# Reading an Antibody Interface on a Charged, Uneven Surface

The target is the SAD domain of a threonyl/alanyl tRNA synthetase from Bacteroidales, and the binder is an antibody Fv. The site poses a mixed chemical problem. Arginines and acidic residues sit among small glycines and alanines, with a few greasy or aromatic side chains between them. A binder must pair charge with charge, yet also find enough nonpolar surface to bury. A side chain that suits one patch may sit badly on its neighbor.

Structures and binding effects alike are computed here, not measured. Whether any of these designs binds in reality is unknown.

Target sequence: MGEKDYDPVMHTAEHLVNGTIARMLGCGRAFSTHIEKKKSKCDFRFPRNLTPEELERVEQTVNSQIAAKLGVRDELLSPDEAGARYSLERLPEGAESVRIVHIGDYDACPCIGSHVTNTAEIPPVSIISSDCTDGVLRVRFKFRKN

Starting design: VH: QVQLVQSGAEVKKPGSSVKVSCKASGGFDPGFSISWVRQAPGQGLEWMGWINVFVGITNYAQKFQGRVIITADESSNTAYMELNSLKSEDTAVYYCAKLPSLAFPFGPSRNEDDSVIWGQGTMVTVSS VL: DIVLTQTPLSLPVSLGDQASISCRSSQSLLESNGNSYLHWYLQKPGQSPKLLIYKARYGASGVPDRFSGSGSGTDFTLKISRVEAEDLGVYFCSQEGLPGRTTFGAGTKLELK

Structure prediction before any mutation:
């Protein structure tokens, strides 16, 4: 019933949350993500949990990029070009191109899924919680309502 | 394009503290981070610690834990390094720098070499 | 902390010589993406360090072709094919671990015989 609308909107929100945390913590992007209709989570390699103040800063930063109404575009690169420019964990077997999704000049990520065309289409995000076990920081988020 | 401009040289007595500033010339970026690196005369480079200027998260080298405090004022794009309980062996040039980071393996091309910036250095002399 | 061991610590040369500097890491610097996050700097007297090579093998902007980097994991090499006077100074390798933690090698002084 809202599966199409949920996928591109939450998927693009995940790129913002993921990229923002990577920028702010100085860690790499999430090595595991779980995108669901109502809430999502990202797992990062990081040695500690975040404080409430740190989580609030992540949330504020993500929402500032949403409010900036950034254009979302993609480009196709050859595997050689993509590998030279980006740190890719894994390329699809036999792929002739790699799709890079850009959110303004703020974030760029290899991705094959659907996305919105502008961050204005994304509701504000709420960072729900985080925990850290054995060097894995898990951050959970959903759309802010009311 | 972005430059890191540090405060001037200082002469300090043992037991005192020094606070060196490092101002970035440019707009802020949530990924903007500063390392502090020192170099004693005739010696190598020694990493002291790091801060993300925007969120205030820090990480310190074990040798300096408890003596160094790294802070930032995001509104002025200025980072600070304070070293307490100075000894003569703390005489060094202190650099602030934006160094290569794992955090940005993705992003606009050329970020790694264009994002490496060293301040001019601040000589701190500790003598009686 | 990851320890970087540079050899030699002093490298006397004549102009036009080939020079080779080694950096060995106490732990692998190879990431799952295939990159080794090992970098090379040159520091000339009275100056801040300048980046020469990043991620083991990529030349920084404006760095001459005579500089090349190689290696992966724990063993890395910086080569200068023909030393020029402007190449004299101290060479440092560096690495970044998690997050923001950087270490440096002790340096290799490239100097005239």
């Amino acid at each position: 019933m809202g599966e199409k609308d949920y996928d591109p909107v939450m998927h693009t929100a995940e790129h913002l949350v993921n990229g923002t945390i990577a920028r702010m913590l100085g860690c790499g992007r999430a090595f595991s993500t779980h995108i669901e209709k109502k809430k999502s989570k990202c797992d990062f390699r990081f040695p500690r949990n975040l404080t409430p103040e740190e989580l609030e800063r992540v949330e504020q930063t993500v929402n500032s990029q949403i409010a900036a109404k950034l254009g979302v575009r993609d480009e196709l690169l050859s595997p050689d070009e993509a590998g030279a420019r980006y740190s890719l964990e894994r390329l699809p077997e036999g792929a002739e191109s790699v799709r890079i999704v850009h959110i303004g000049d703020y974030d760029a990520c290899p991705c094959i899924g659907s996305h919105v065309t502008n961050t204005a289409e994304i509701p504000p995000v709420s960072i729900i919680s985080s925990d850290c076990t054995d060097g894995v920081l898990r951050v959970r988020f959903k759309f802010r309502k009311n | 394009q972005v430059q890191l401009v540090q405060s001037g040289a200082e002469v300090k007595k043992p037991g005192s503290s020094v606070k060196v500033s490092c101002k970035a010339s440019g707009g802020f970026d949530p990924g903007f981070s500063i390392s502090w690196v020192r170099q004693a005369p005739g010696q190598g480079l020694e990493w002291m610690g790091w801060i993300n200027v925007f969120v205030g998260i820090t990480n310190y080298a074990q040798k300096f834990q408890g003596r160094v405090i790294i802070t930032a004022d995001e509104s002025s794009n200025t980072a600070y390094m304070e070293l307490n309980s100075l000894k003569s062996e703390d005489t060094a040039v202190y650099y602030c720098a934006k160094l290569p980071s794992l955090a940005f393996p993705f992003g606009p091309s050329r970020n790694e070499d264009d994002s490496v910036i060293w301040g001019q250095g601040t000589m701190v002399t500790v003598s009686s | 902390d990851i320890v970087l061991t540079q050899t030699p610590l002093s490298l006397p040369v004549s102009l036009g010589d080939q020079a080779s500097i080694s950096c060995r890491s106490s732990q692998s610097l190879l990431e799952s993406n295939g990159n080794s996050y090992l970098h090379w700097y040159l520091q000339k007297p009275g100056q801040s360090p300048k980046l020469l090579i990043y991620k083991a093998r990529y030349g920084a902007s404006g760095v001459p072709d005579r500089f090349s980097g190689s290696g992966s994991g724990t063993d890395f090499t910086l080569k200068i094919s023909r030393v020029e006077a402007e190449d004299l100074g101290v060479y440092f390798c560096s690495q970044e671990g998690l997050p923001g933690r950087t270490t440096f090698g002790a340096g290799t002084k490239l100097e005239l015989k």

Binder residues carry the prefix H: or L: for heavy or light chain, and residues without a prefix belong to the target. Numbers simply count along each chain, not by an antibody scheme. Each candidate is compared with the reference, the best design so far, which at first is the starting design.

## CDR-H1 against the target's helices

The first candidate combines three swaps, H:D29P and H:P30A in CDR-H1 and H:V55I in CDR-H2. According to the structural model, together they decrease binding to the target. In the reference, H:D29 forms a salt bridge with R23, and H:P30 rests against M24 and T61. Proline at 29 has no charge and makes no lasting contact, while alanine at 30 only grazes R23. H:I55 keeps the contact with R57 and adds M24. A likely reason for the drop is the lost charge pairing, though three swaps made at once cannot be separated. The reference stays as it was.

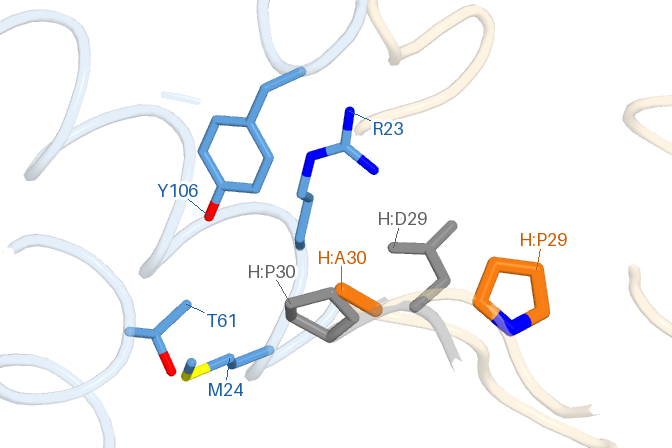
Close-up of H:D29P and H:P30A near target residues R23, M24, T61 and Y106, with the old side chains gray, the new ones orange and the target's residues blue. Throughout, dashed lines are the polar contacts of just the one model drawn; the text counts only contacts that most of the models share.

It is H:P30I, alone, that is evaluated next, and the resulting binder is predicted to be tighter than the reference. Proline at this CDR-H1 position touches M24 and T61. Isoleucine keeps T61 and reaches Y106 on a neighboring strand instead of M24. Elsewhere, L:P99 loses its contact with G26. The gain probably reflects a larger nonpolar side chain meeting the aromatic Y106. H:I30 is carried forward in the new reference.

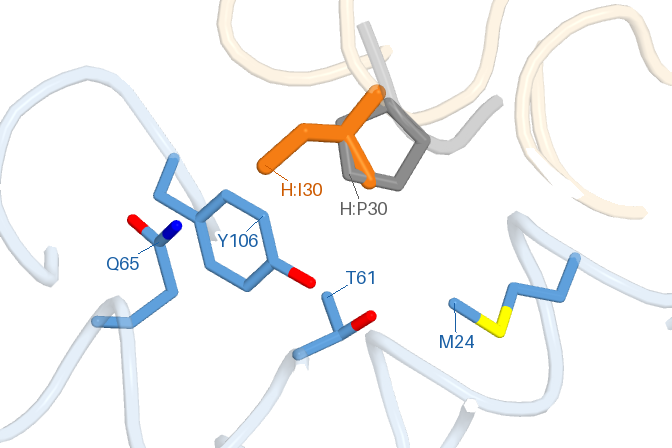
Close-up of H:P30I near target residues M24, T61, Q65 and Y106.

Relative to the reference, H:I30N makes the binder a poorer one in the model's estimate. The swap revisits the same CDR-H1 position. Isoleucine lies against T61 and Y106. Asparagine comes near R23, M24, T61, Q65 and Y106, but holds none of them firmly. Its polar amide is presumably a weaker partner for this partly greasy surface than a hydrocarbon side chain. H:I30 stays.

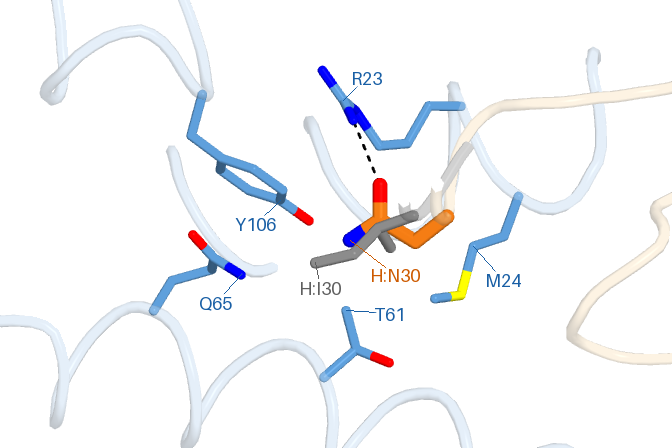
Close-up of H:I30N near target residues R23, M24, T61, Q65 and Y106.

## CDR-H2 over R57

Attention moves to CDR-H2 with a single swap. According to the structural model, H:F54L decreases binding to the target. In the reference, the phenylalanine side chain lies against R57, and the backbone of the same residue hydrogen-bonds to R57. With leucine, the hydrogen bond is gone and only a faint contact with R57 remains. Losing both interactions with this arginine plausibly accounts for the result. The reference keeps H:F54.

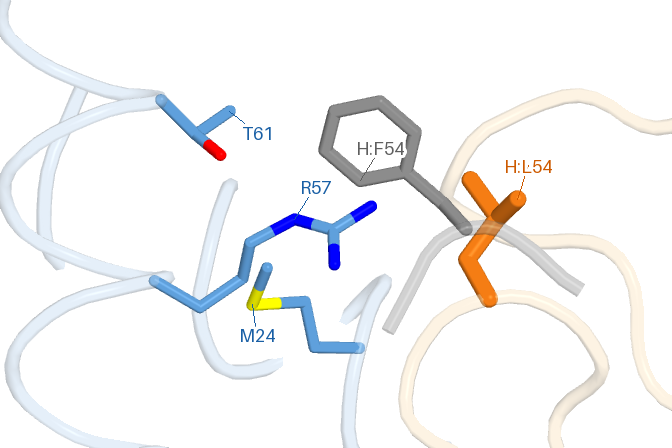
Close-up of H:F54L near target residues M24, R57 and T61.

It is the pair H:F54A in CDR-H2 and L:S36N in CDR-L1 that is evaluated now, and the resulting binder is predicted to be tighter than the reference. Alanine gives up the side-chain contact with R57 but keeps the backbone hydrogen bond. L:36 has no lasting target contact with either residue. Around them, H:I30 gains T20 and gives up Y106, while H:F106 gains G19 and R23. H:N52 loses its contact with M24 and its hydrogen bond to the backbone of R23. One inference is that a small residue at H:54 lets neighboring nonpolar side chains settle better, but the share owed to L:S36N is unknown. Both swaps enter the new reference.

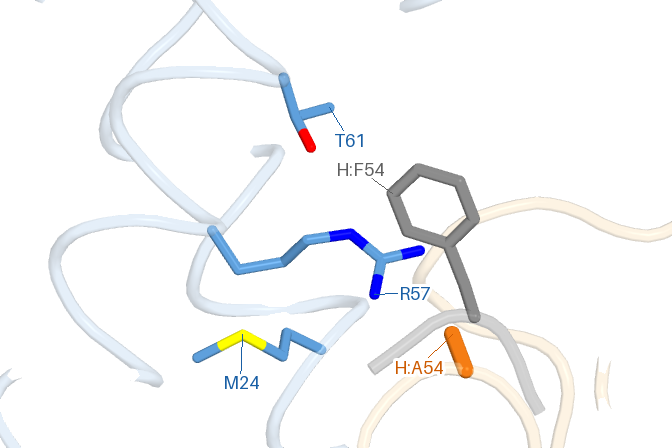
Close-up of H:F54A near target residues M24, R57 and T61.

## The CDR-H1 tip and CDR-H3

Two adjacent CDR-H1 residues change in the next candidate. Relative to the reference, H:I30Y with H:G31E makes the binder a far poorer one, by prediction. H:I30 had been resting on T20, M24 and T61, and the tyrosine turns to R23 and Y106 instead. H:G31 only brushed R23 and M24, whereas H:E31 forms a salt bridge with R23. At the same time, H:D29 loses its own salt bridge with R23. The new acid therefore seems to replace an existing charge pair rather than add one, while nonpolar contact at position 30 is given up. The two swaps are not separated, and neither is kept.

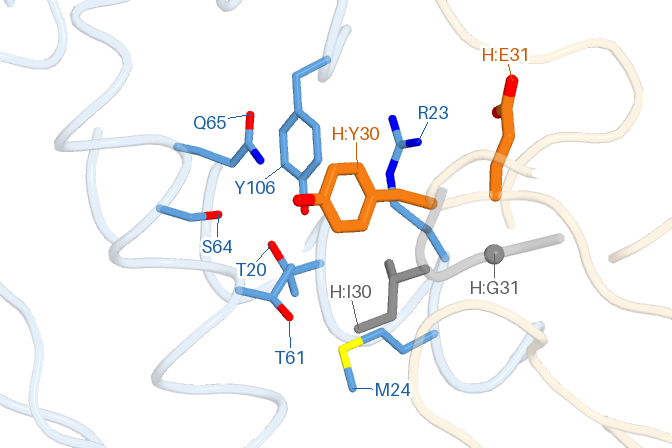
Close-up of H:I30Y and H:G31E near target residues T20, R23, M24, T61, S64, Q65 and Y106.

Three CDR-H3 positions change together in the candidate that follows. According to the structural model, H:G107P, H:R110E and H:E112Y increase binding to the target. Their direct contacts are slim. H:G107 grazed Y86 and A108, and the proline touches nothing lastingly. Position 110 makes no lasting contact before or after, and H:Y112 only skims A84. Elsewhere, H:I30 gains contact with R57, and H:F106 loses R29. These contacts do not explain the gain, and no single swap can be credited with it. All three are carried forward.

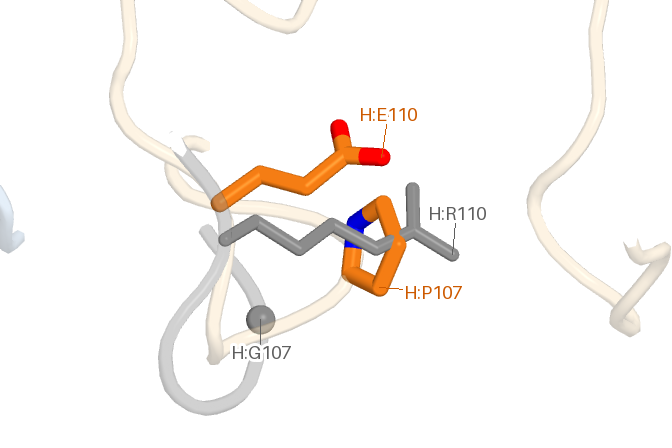
Close-up of H:G107P and H:R110E, with no target residue close enough to be drawn.

## CDR-H2, CDR-H3 and the light chain

It is H:V55F in CDR-H2, H:F106I in CDR-H3 and L:R57K in CDR-L2 that are evaluated together, and the resulting binder is predicted to be far looser than the reference. H:V55 lies against M24 and R57, and phenylalanine keeps both while adding L25 and E54. H:F106 rests on R23, but isoleucine there has only faint contact with R85. L:K57 just grazes D80, where L:R57 had no lasting contact. H:I30 also loses target residue R57, and H:L102 loses C27. Extra contact at H:55 evidently does not make up for whatever the trio costs. The reference is unchanged.

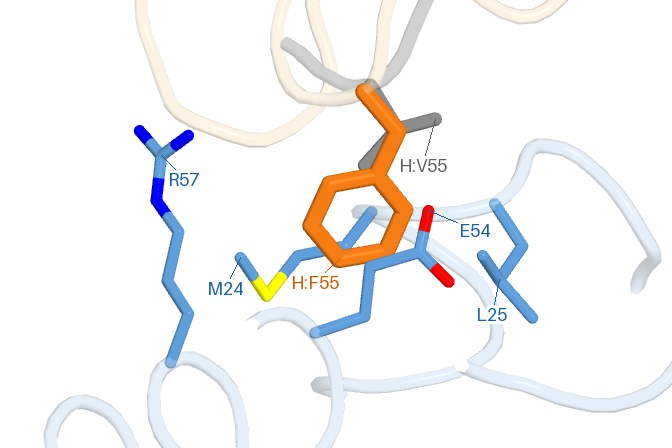
Close-up of H:V55F near target residues M24, L25, E54 and R57, with the old binder laid onto the new pose.

A single CDR-L3 swap comes next. Relative to the reference, L:L98F makes the binder a poorer one, according to the prediction. Leucine has no lasting target contact, whereas phenylalanine touches C27 and R45. Meanwhile H:F106 loses its contact with R23. The larger aromatic ring may gain its new neighbors at the expense of the heavy chain's fit. L:L98 stays.

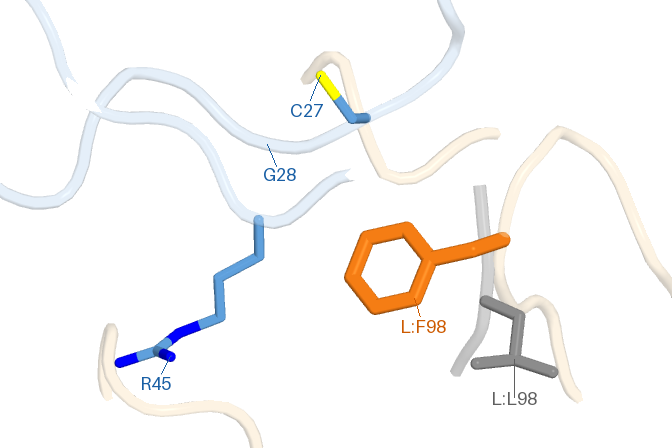
Close-up of L:L98F near target residues C27, G28 and R45.

According to the structural model, H:V55F in CDR-H2, H:F104Q in CDR-H3 and L:A56G in CDR-L2 together sharply decrease binding to the target. H:F55 touches the same M24 and R57 as valine did. H:F104 had rested on R85 and hydrogen-bonded to S87 through its backbone, and glutamine keeps neither. L:56 has no lasting contact in either form. H:I30 again loses R57. The missing contacts at H:104 are a plausible part of the cost, but the swaps remain entangled. None is adopted.

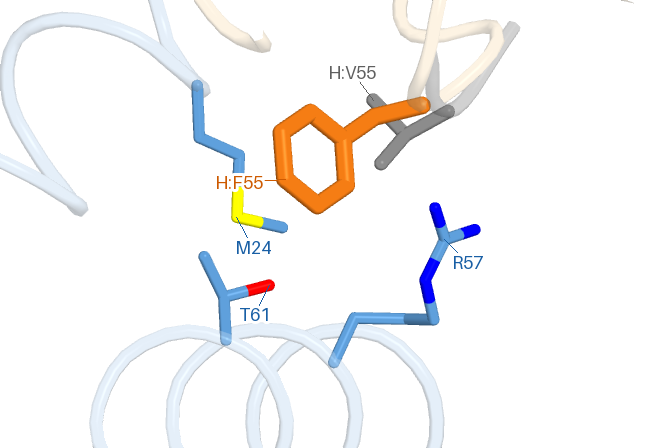
Close-up of H:V55F near target residues M24, R57 and T61.

It is H:F106I, now by itself, that is evaluated, and the resulting binder is predicted to be looser than the reference. Phenylalanine in CDR-H3 lies against R23. Isoleucine has only loose contact with R85, Y86 and A108. H:F104 picks up R23, but H:L102 loses C27 and H:P105 loses Y86. An aromatic side chain appears to suit the neighborhood of R23 better than a smaller aliphatic one. H:F106 is retained.

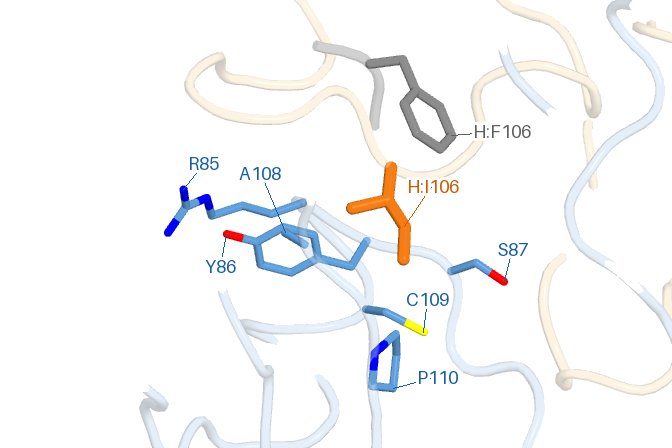
Close-up of H:F106I near target residues R85, Y86, S87, A108, C109 and P110, with the old binder laid onto the new pose.

Relative to the reference, H:G56S in CDR-H2 with H:F106I in CDR-H3 makes the binder a poorer one, again as a prediction. Position 56 has no lasting target contact as glycine or serine. H:I106 rests on R85 this time, but still gives up R23. H:P105 trades Y86 for A22, H:P108 trades Y106 for H102, and L:P99 loses F46. The outcome fits the loss of the aromatic ring at H:106, with no sign that serine repairs it. The reference stands.

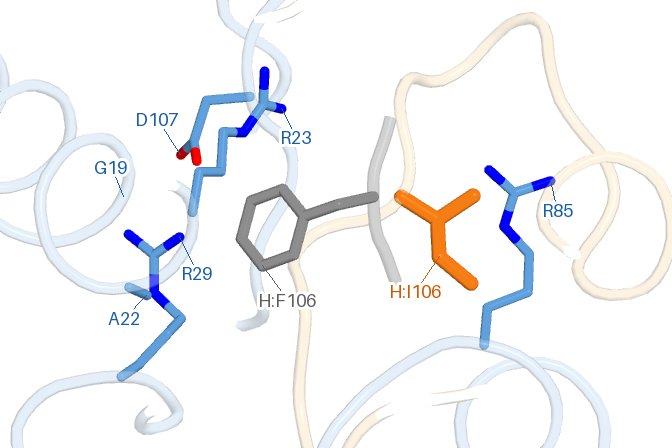
Close-up of H:F106I near target residues G19, A22, R23, R29, R85 and D107.

According to the structural model, H:V55F combined with H:F106I greatly decreases binding to the target. H:F55 again meets M24 and R57, the same pair as valine, and H:I106 again moves from R23 to R85. H:I30 loses R57, and H:L102 loses C27. Since H:F106I alone is predicted to cost less, H:V55F appears to add harm of its own here, perhaps because its bulk disturbs H:I30 nearby. Neither swap is carried forward.

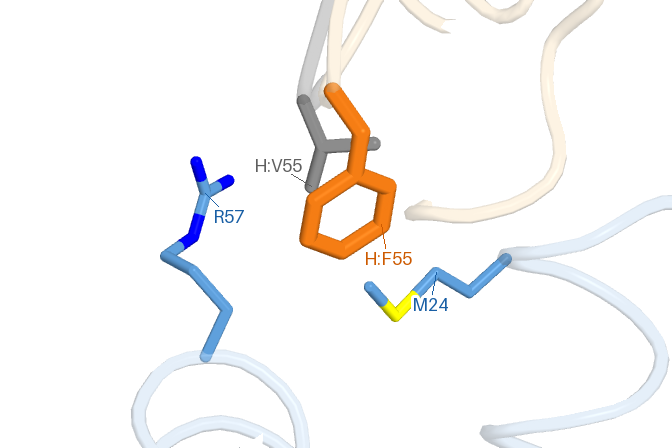
Close-up of H:V55F near target residues M24 and R57.

It is H:V55F in CDR-H2, H:D113Y in CDR-H3 and L:L98F in CDR-L3 that are evaluated as a set, and the resulting binder is predicted to be far looser than the reference. All three aromatics find something to touch: H:F55 meets M24, E54 and R57, H:Y113 meets S87, and L:F98 meets C27. In exchange, H:I30 loses R57, H:L102 loses C27 and L:P99 loses F46. The added bulk may upset contacts already in place, though the share of each swap is unresolved. The reference does not change.

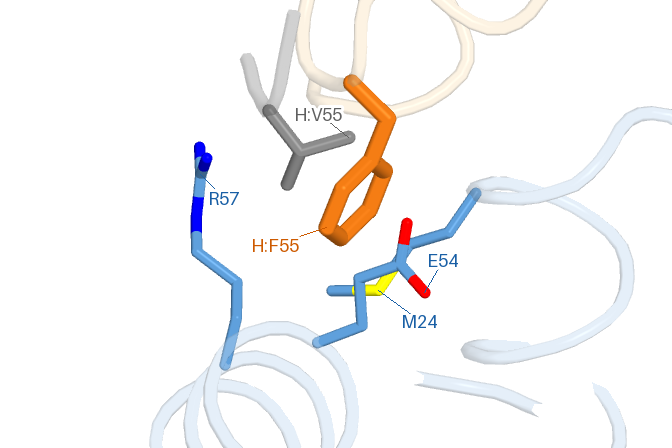
Close-up of H:V55F near target residues M24, E54 and R57.

Relative to the reference, H:V55F with L:R101F in CDR-L3 makes the binder a far poorer one, by prediction. H:F55 keeps valine's contacts with M24 and R57, and L:101 has no lasting target contact before or after. The one recorded loss is H:I30 from R57. That is a small change for so large a drop, so the contacts explain it only in part. The reference keeps H:V55 and L:R101.

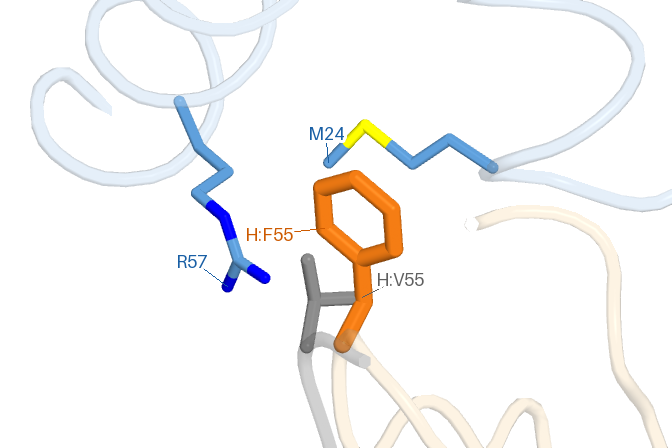
Close-up of H:V55F near target residues M24 and R57.

## The finished complex

The best design overall is therefore the one that took on the CDR-H3 trio. It carries H:P30I, H:F54A, L:S36N, H:G107P, H:R110E and H:E112Y, and is predicted to bind far better than the starting design.

Final design: VH: QVQLVQSGAEVKKPGSSVKVSCKASGGFDIGFSISWVRQAPGQGLEWMGWINVAVGITNYAQKFQGRVIITADESSNTAYMELNSLKSEDTAVYYCAKLPSLAFPFPPSENYDDSVIWGQGTMVTVSS VL: DIVLTQTPLSLPVSLGDQASISCRSSQSLLESNGNNYLHWYLQKPGQSPKLLIYKARYGASGVPDRFSGSGSGTDFTLKISRVEAEDLGVYFCSQEGLPGRTTFGAGTKLELK

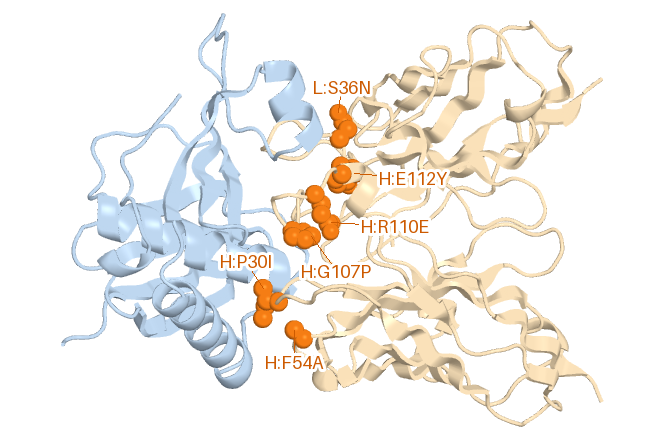
The whole final complex, with the target pale blue, the binder pale orange and the side chains that differ from the start shown as orange spheres.

## What this site asks of a binder

The predictions favor an acid at H:29, paired with R23, and a medium-sized aliphatic side chain at H:30, where the final isoleucine touches T20, R23, M24, R57 and T61. Asparagine alone does worse there. Alanine and tyrosine also appear in weaker candidates, but only alongside other swaps.

In CDR-H2, they favor a small residue at H:54 whose backbone still hydrogen-bonds to R57, with the caution that alanine arrived together with L:S36N. Valine is favored at H:55. Every candidate with phenylalanine there falls far behind and loses the contact between H:I30 and R57, though phenylalanine was never tried alone. Near the same arginine, H:E74 supplies a salt bridge.

In CDR-H3, an aromatic is favored at H:106 against R23, since isoleucine alone is worse. H:F104 contributes contact with R85 and a backbone hydrogen bond to S87, though its replacement was tested only in company. The swaps at H:107, H:110 and H:112 are favored as a group, for reasons the contacts leave open.

The light chain mostly offers polar and aromatic contacts along G83 to S87, through L:N33, L:Y54, L:K55 and L:Y58, while L:P99 rests on C27 and F46. These positions were not varied. At L:98, leucine is favored over phenylalanine.

What to avoid, on these predictions, is bulk added for its own sake. New contacts often came with weaker predicted binding when they displaced the nonpolar contacts and charge pairs already in place.